# Side-chain swaps in a minibinder against a putative transferase

The target was a putative transferase from Pseudomonadota, possibly a single domain of it: MHVTHKSSYNPDGNPLTIGEDVTVGHKVMLHGCTIGNRVLVGMGSILLDGAIVEDDVMIGAGSLVPQNKRLESGYLYLGSPVKQIRPLSDEEEGWVTLFRE

The starting binder was an 80-residue miniprotein: MYWLYEVNLRVNGFEMPNAVIARSEREARRIAERRKRAVEKLGYRVEILGIEYDPVEIPEYLVEQINEQTFEGLLMVISQ

Backbone model:
């Protein structure tokens, strides 16, 4: 049985918005969060209600973004809960934009 | 009422956080100890460095799924 469940708690609950060129890995759980443009969300990650992911962010596999946390543009985040690790490299910045078209 | 606890682990010398959803610090420690034992059975050396409370309430119906995924996430990180 698939253990990942979409919330039926509030069909009119916190909106989920996702920008352009966003890659979401397998088993990611997204709750009423806001995700900007050119974001990679690593497999198995959890983004909780009210989280804001700015443009040009990478979230490493197995990460948890707590409720109302804001992830600053241009950085790699990793961990459960996430820590800001370092700025994206030129290669990583190119990676998040590779799928633009 | 369920809350987010940050369990600070050291696995084979590397420090890493691992979130646990629980009703109390005592319950969070029980879960962390269970995870520690499971990871040790895989051949790793694990220490629990501390448990910190995060005032983030987690709805009960999400608790099991989040706890499963944070354990899976721990396993992903340590196997790299």

The target site consisted mostly of loops, spanning K27 to H31, M43 to L48, A61 to Q67 and G79 to P81, along with K83 on a strand. All structures and outcomes here are model predictions, untested by experiment. Swaps always refer to the binder.

## Design 1: Q69I

Q69I, in the second helix, weakened predicted binding relative to the starting design. The binder had no reliable placement on the target with either glutamine or isoleucine, so contacts could not explain the loss. The swap was dropped.

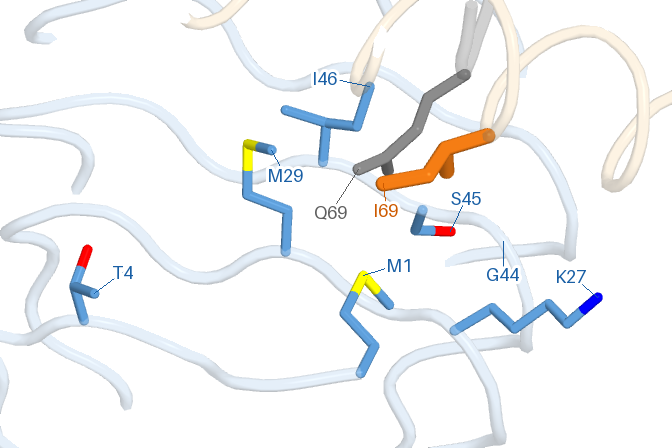
Q69I near target K27, M29, G44 and I46, with the old side chain gray, the new one orange and target residues blue. The close-ups each come from a single predicted structure, whose polar contacts are dashed; the text goes by what most predictions agree on, which may be fewer bonds.

## Design 2: E72W

Replacing E72 with tryptophan in the same helix was also expected to hurt. A large aromatic ring took the place of a negative charge, but the binding mode remained uncertain and the cause unclear. The starting sequence stayed in place.

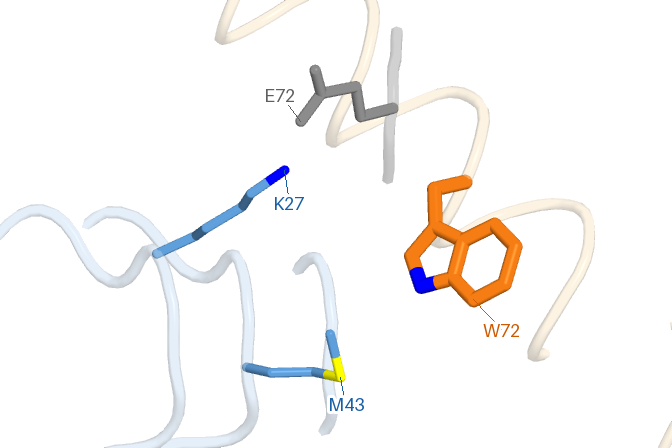
E72W with target K27 and M43.

## Design 3: V56D

The loop swap V56D gave a predicted gain and became the best design so far. The binder now settled into a credible position, with D56 just grazing target Q67. Aspartate may suit an exposed loop better than valine, though so faint a contact hardly explained the improvement.

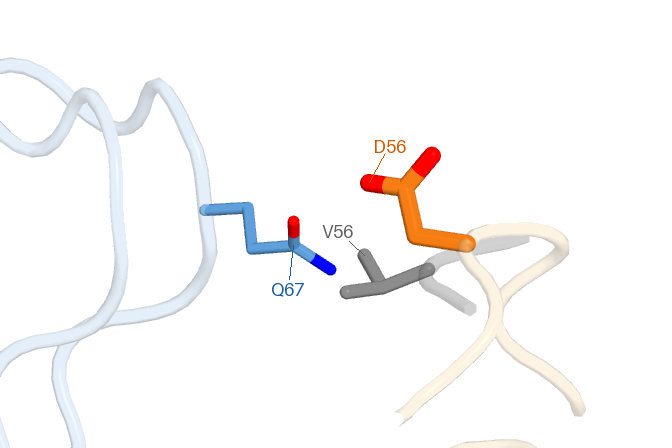
V56D with target Q67.

## Design 4: E6V

E6V, in the first strand, was predicted to destabilize the complex and was discarded. E6 had packed against target P81 and formed a salt bridge with K83. With the shorter, uncharged valine, the binder no longer had a well-defined position, suggesting that the charge pair helped to locate it.

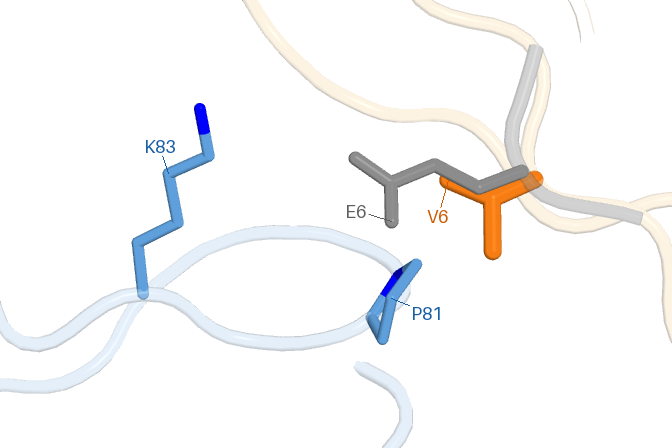
E6V with target P81 and K83.

## Design 5: E57Y and Q69M

With E57Y and Q69M together, the modelled interaction got much stronger, and both were carried forward. Loop position 57 hydrogen-bonded to target Q67 through its backbone before and after. Q69 had hydrogen-bonded to the backbone of target K27 and G44 and packed against I46; M69 gave up those bonds and lay against both M29 and I46.

A flexible, nonpolar side chain plausibly suited this greasy patch, although the pairing prevented crediting either swap alone. The earlier isoleucine was also nonpolar, but it was branched and had been tried in a binder with no settled position.

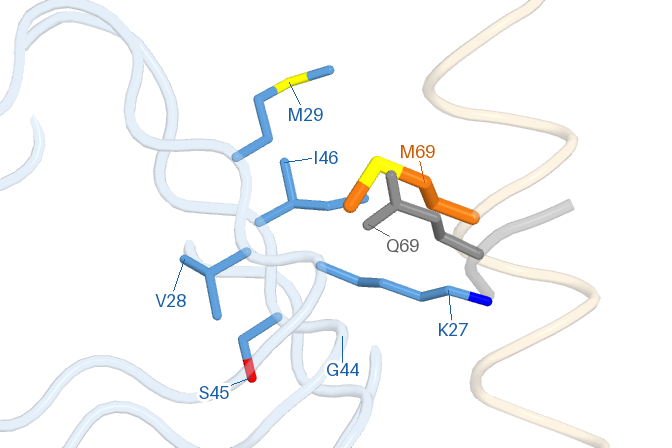
Q69M with target K27, M29, G44 and I46.

## Design 6: E72G

E72G brought a predicted loss against the new best design and was set aside. Neither residue held a lasting contact with the target. Since tryptophan had also fared worse, glutamate may have contributed through its charge or by supporting the helix, which glycine tends to loosen.

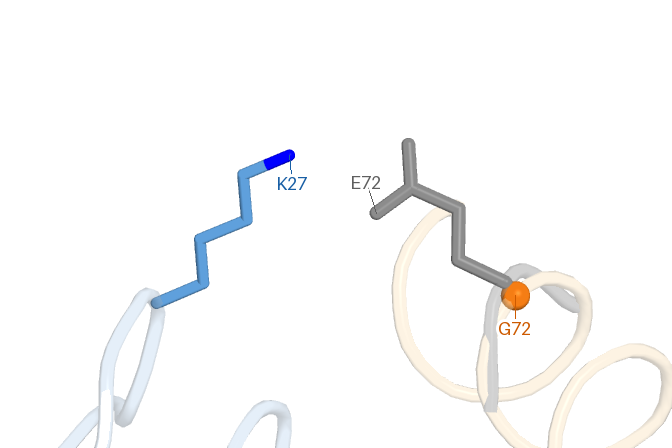
E72G with target K27.

## Design 7: Y61L

Predicted binding was essentially unchanged by Y61L, in the second helix. Y61 had hydrogen-bonded to target H31, whereas leucine made no persistent contact, so that bond appeared dispensable. With nothing gained, tyrosine stayed.

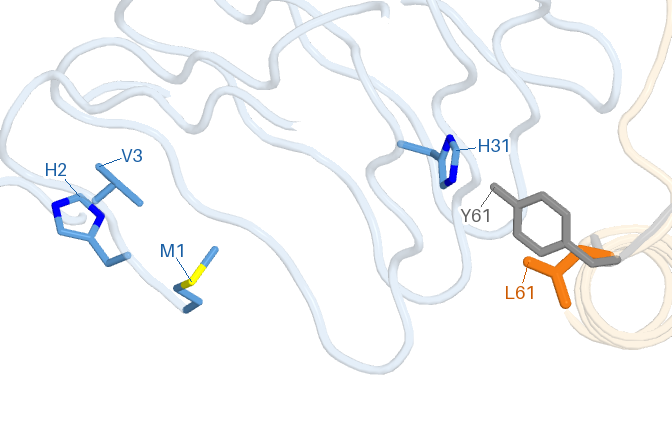
Y61L with target H31 and residues M1 to V3.

## Design 8: P17N

P17N, in the second strand, was predicted to stabilize the complex and joined the best design so far. Proline had packed against target G79, S80 and K83. Asparagine kept the G79 and S80 packing, lost the K83 contact and added hydrogen bonds to the backbone of S80 and P81.

Unlike proline, asparagine can donate hydrogen bonds, which probably suited the exposed backbone of this loop. Elsewhere, binder L4 gained packing against target P81, and binder M76 against G44.

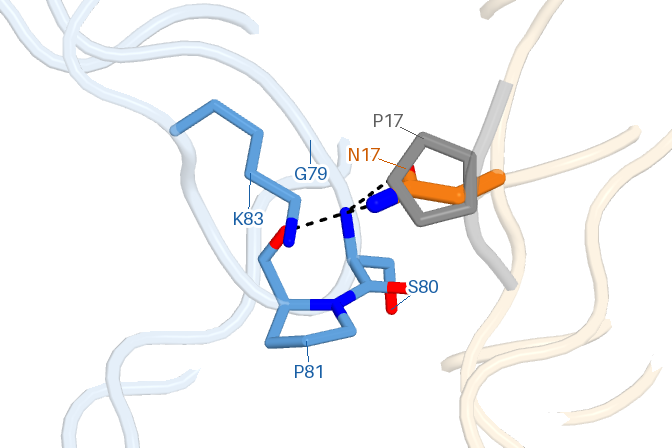
P17N with target G79, S80, P81 and K83.

## Design 9: L4A

Trimming L4 to alanine in the first strand made predicted binding far weaker. Leucine had rested against target L64 and P81, and without it the binder could no longer be placed with confidence. A methyl group was probably too small to cover this hydrophobic patch, and L4 was retained.

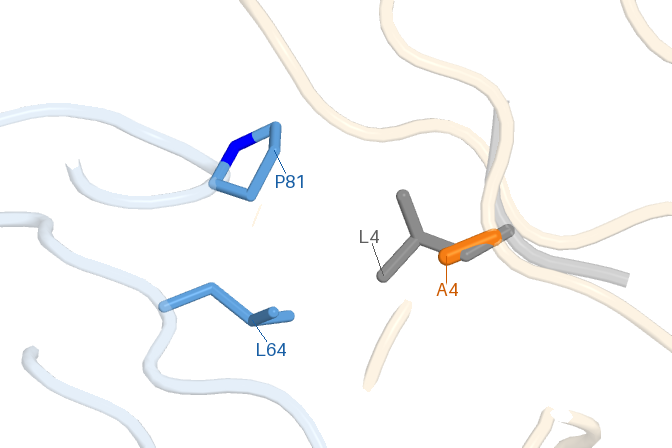
L4A with target L64 and P81.

## Design 10: N17Q and Q65I

Combining N17Q with Q65I produced a large predicted loss, and neither was kept. Q17 still packed against target G79 and S80, reached K83 and bonded to the P81 backbone, but lost the hydrogen bond to S80. In the second helix, Q65 had packed against target M29, which I65 only brushed.

The longer amide at 17 may have overshot, and the branched isoleucine at 65 may have lacked reach. Their shares of the loss could not be separated.

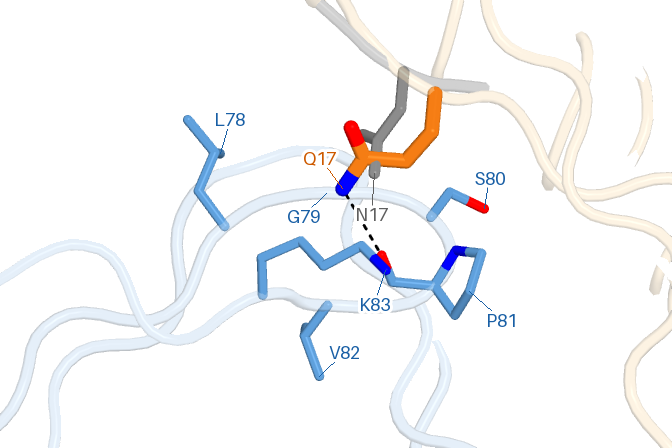
N17Q with target G79, S80, P81 and K83.

## Design 11: P55N

P55N left the modelled interaction about where it had been. Neither residue engaged the target consistently from this loop position, and the rigidity of proline seemed to matter little. The best design so far stood.

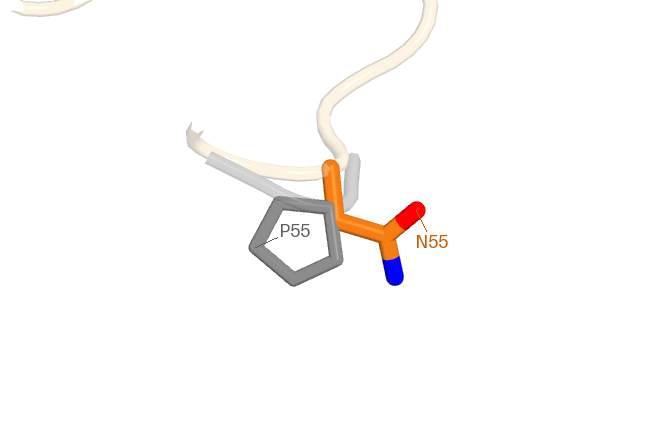
P55N, with no target residue close enough to draw.

## Design 12: P59Q and L62T

The pair P59Q and L62T was expected to hurt badly and was rejected. Loop position 59 only skimmed target Q67 in either form. L62, in the second helix, had packed against target H31, a contact the smaller, more polar threonine did not sustain.

The wider interface shifted too. Binder L4 lost target L64 and gained P66, binder I66 lost target L48, and binder I58 and M76 picked up target Q67 and K27, respectively. Losing the leucine's packing, the proline's stiffness or both may have unseated the helix.

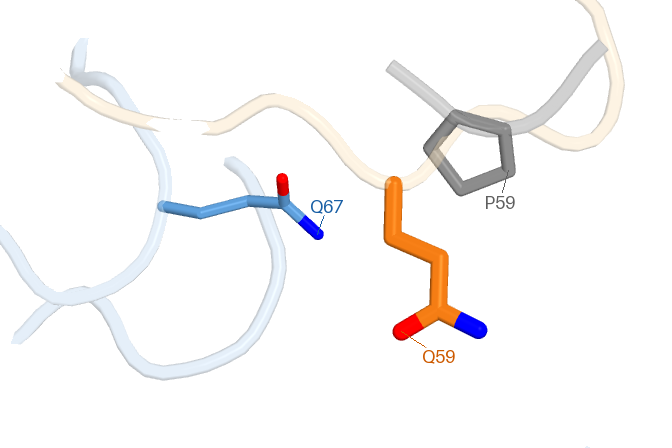
P59Q with target Q67.

## Design 13: N8L

N8L, in the first strand, made no appreciable difference to predicted binding and was not adopted. Neither side chain kept in touch with the target. Binder M69 gained packing against target V28, without evident benefit.

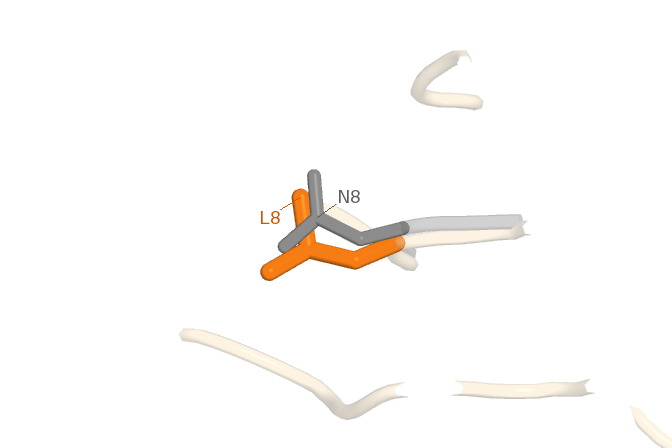
N8L, with no target residue within drawing range.

## Design 14: Y53F

The prediction for Y53F, in the third strand, roughly matched the best design so far. The swap removed a hydroxyl from a ring that had no stable target contact before or after. Y53 remained.

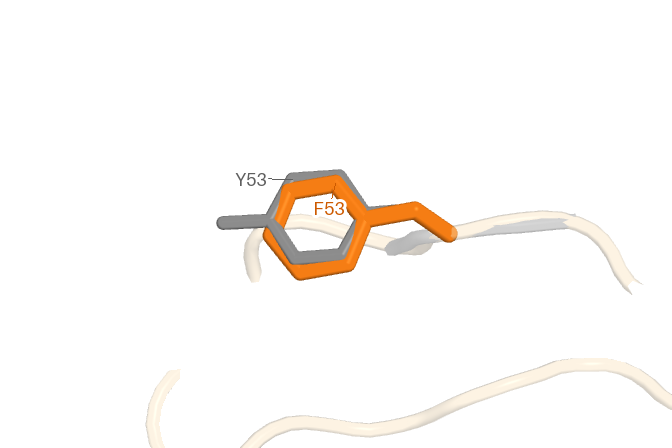
Y53F, with no target residue near enough to show.

## Design 15: R34E

Reversing a charge with R34E was predicted to be about neutral. This position in the first helix formed no lasting target contact with either charge, which probably explained the tolerance. Arginine was kept.

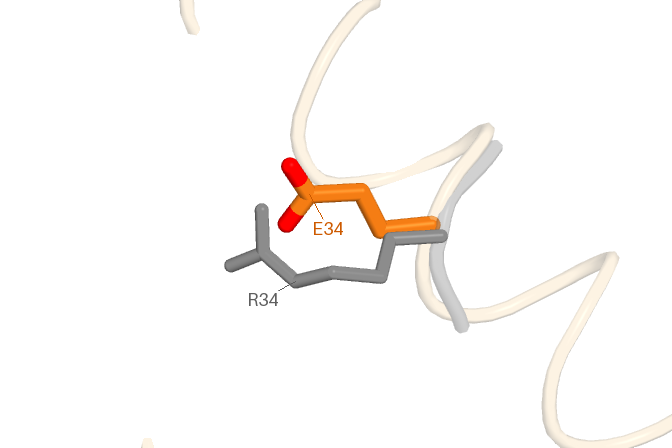
R34E, too far from the target for any of its residues to be drawn.

## Design 16: Y57R

Y57R neither strengthened nor weakened the modelled interaction appreciably, so tyrosine stayed. Arginine preserved the backbone hydrogen bond to target Q67, as glutamate and tyrosine had. This indifference hinted that Q69M drove the gain in design 5, though it was never tested alone.

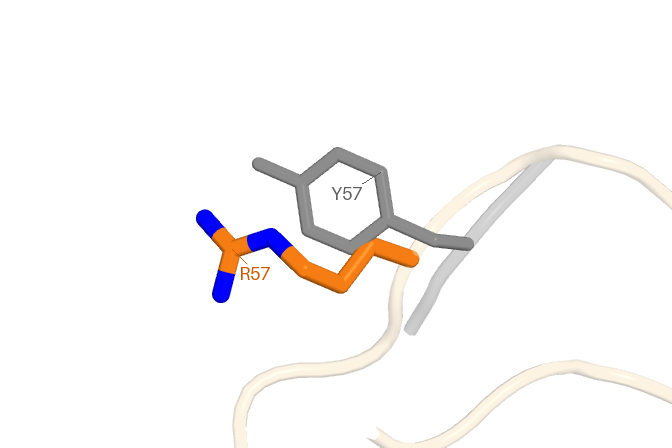
Y57R, with no target residue close enough to be shown.

## Design 17: M16L

With M16L, in the second strand, predicted binding held about level. Despite sitting next to binder N17, neither hydrophobic side chain made a steady contact with the target. The swap was not carried forward.

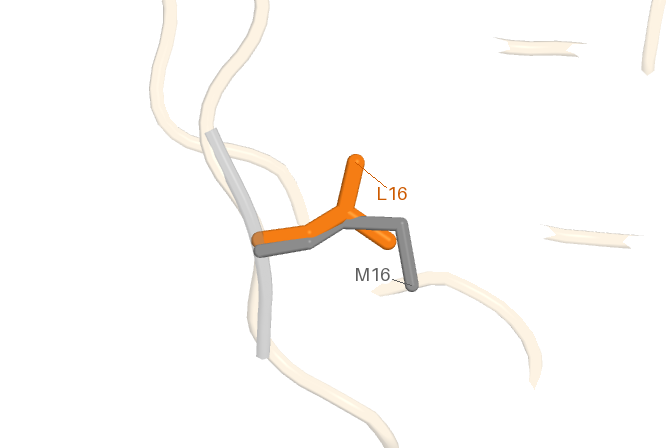
M16L, with no target residue near enough to draw.

## Design 18: N17S

N17S was predicted to destabilize the complex severely and was dropped. Serine kept a hydrogen bond to the backbone of target S80, but lost the bond to P81 and the packing against G79 and S80. It was probably too short. Of the residues tried here, only asparagine bonded to both S80 and P81.

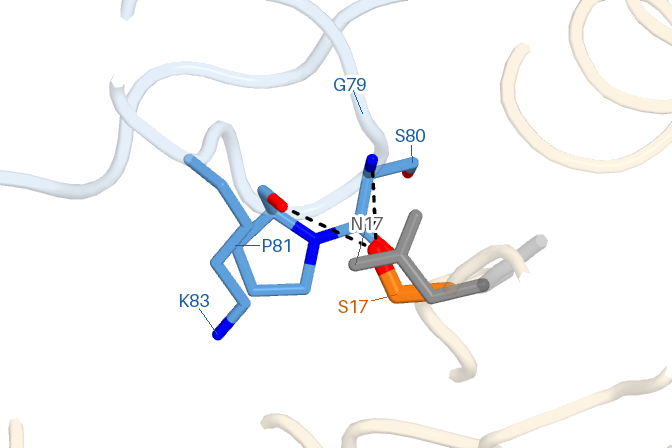
N17S with target G79, S80, P81 and K83.

## The final design

Design 8 was the best overall, carrying P17N, V56D, E57Y and Q69M. Its predicted binding was far stronger than that of the start, and its interface was modelled with confidence.

Its sequence was: MYWLYEVNLRVNGFEMNNAVIARSEREARRIAERRKRAVEKLGYRVEILGIEYDPDYIPEYLVEQINEMTFEGLLMVISQ

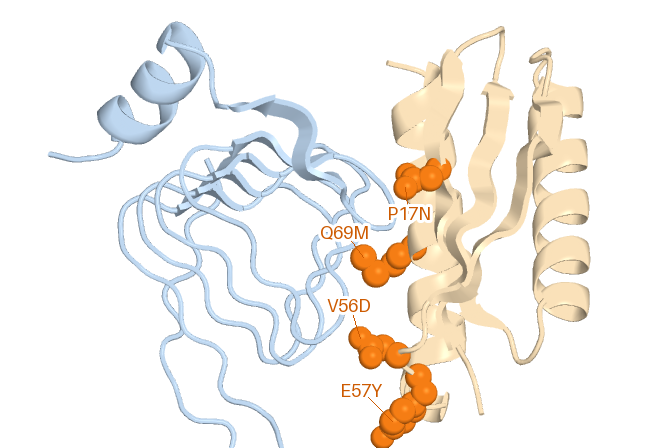
The final complex, with the target pale blue, the binder pale orange and the side chains that differ from the start as orange spheres.

## What this target wants from a binder

The predictions favored two main contact areas. In the first, the binder's strands gripped the target loop around S80. This called for a sizeable hydrophobic residue at 4 against target L64 and P81, glutamate at 6 for K83, and asparagine at 17 for the S80 and P81 backbone. Binder N18 and A19 added backbone-to-backbone hydrogen bonds with S80.

In the second, the binder's helix covered a largely nonpolar surface: L62 on target H31, Q65 on M29, I66 on M29 and L48, M69 on M29 and I46, and M76 on M43 and G44. Side chains with reach and nonpolar bulk appeared to suit it, although none of the favored residues there was isolated by a single swap. In the loop, aspartate was preferred to valine at 56, while 57 bonded to target Q67 through its backbone.

The predictions argued against shrinking L4, removing the charge at 6, changing the length of N17, or placing glycine or tryptophan at 72. Q65I, P59Q and L62T were suspect, but only as members of pairs. The swaps tried at 8, 16, 34, 53, 55 and 61 made little predicted difference.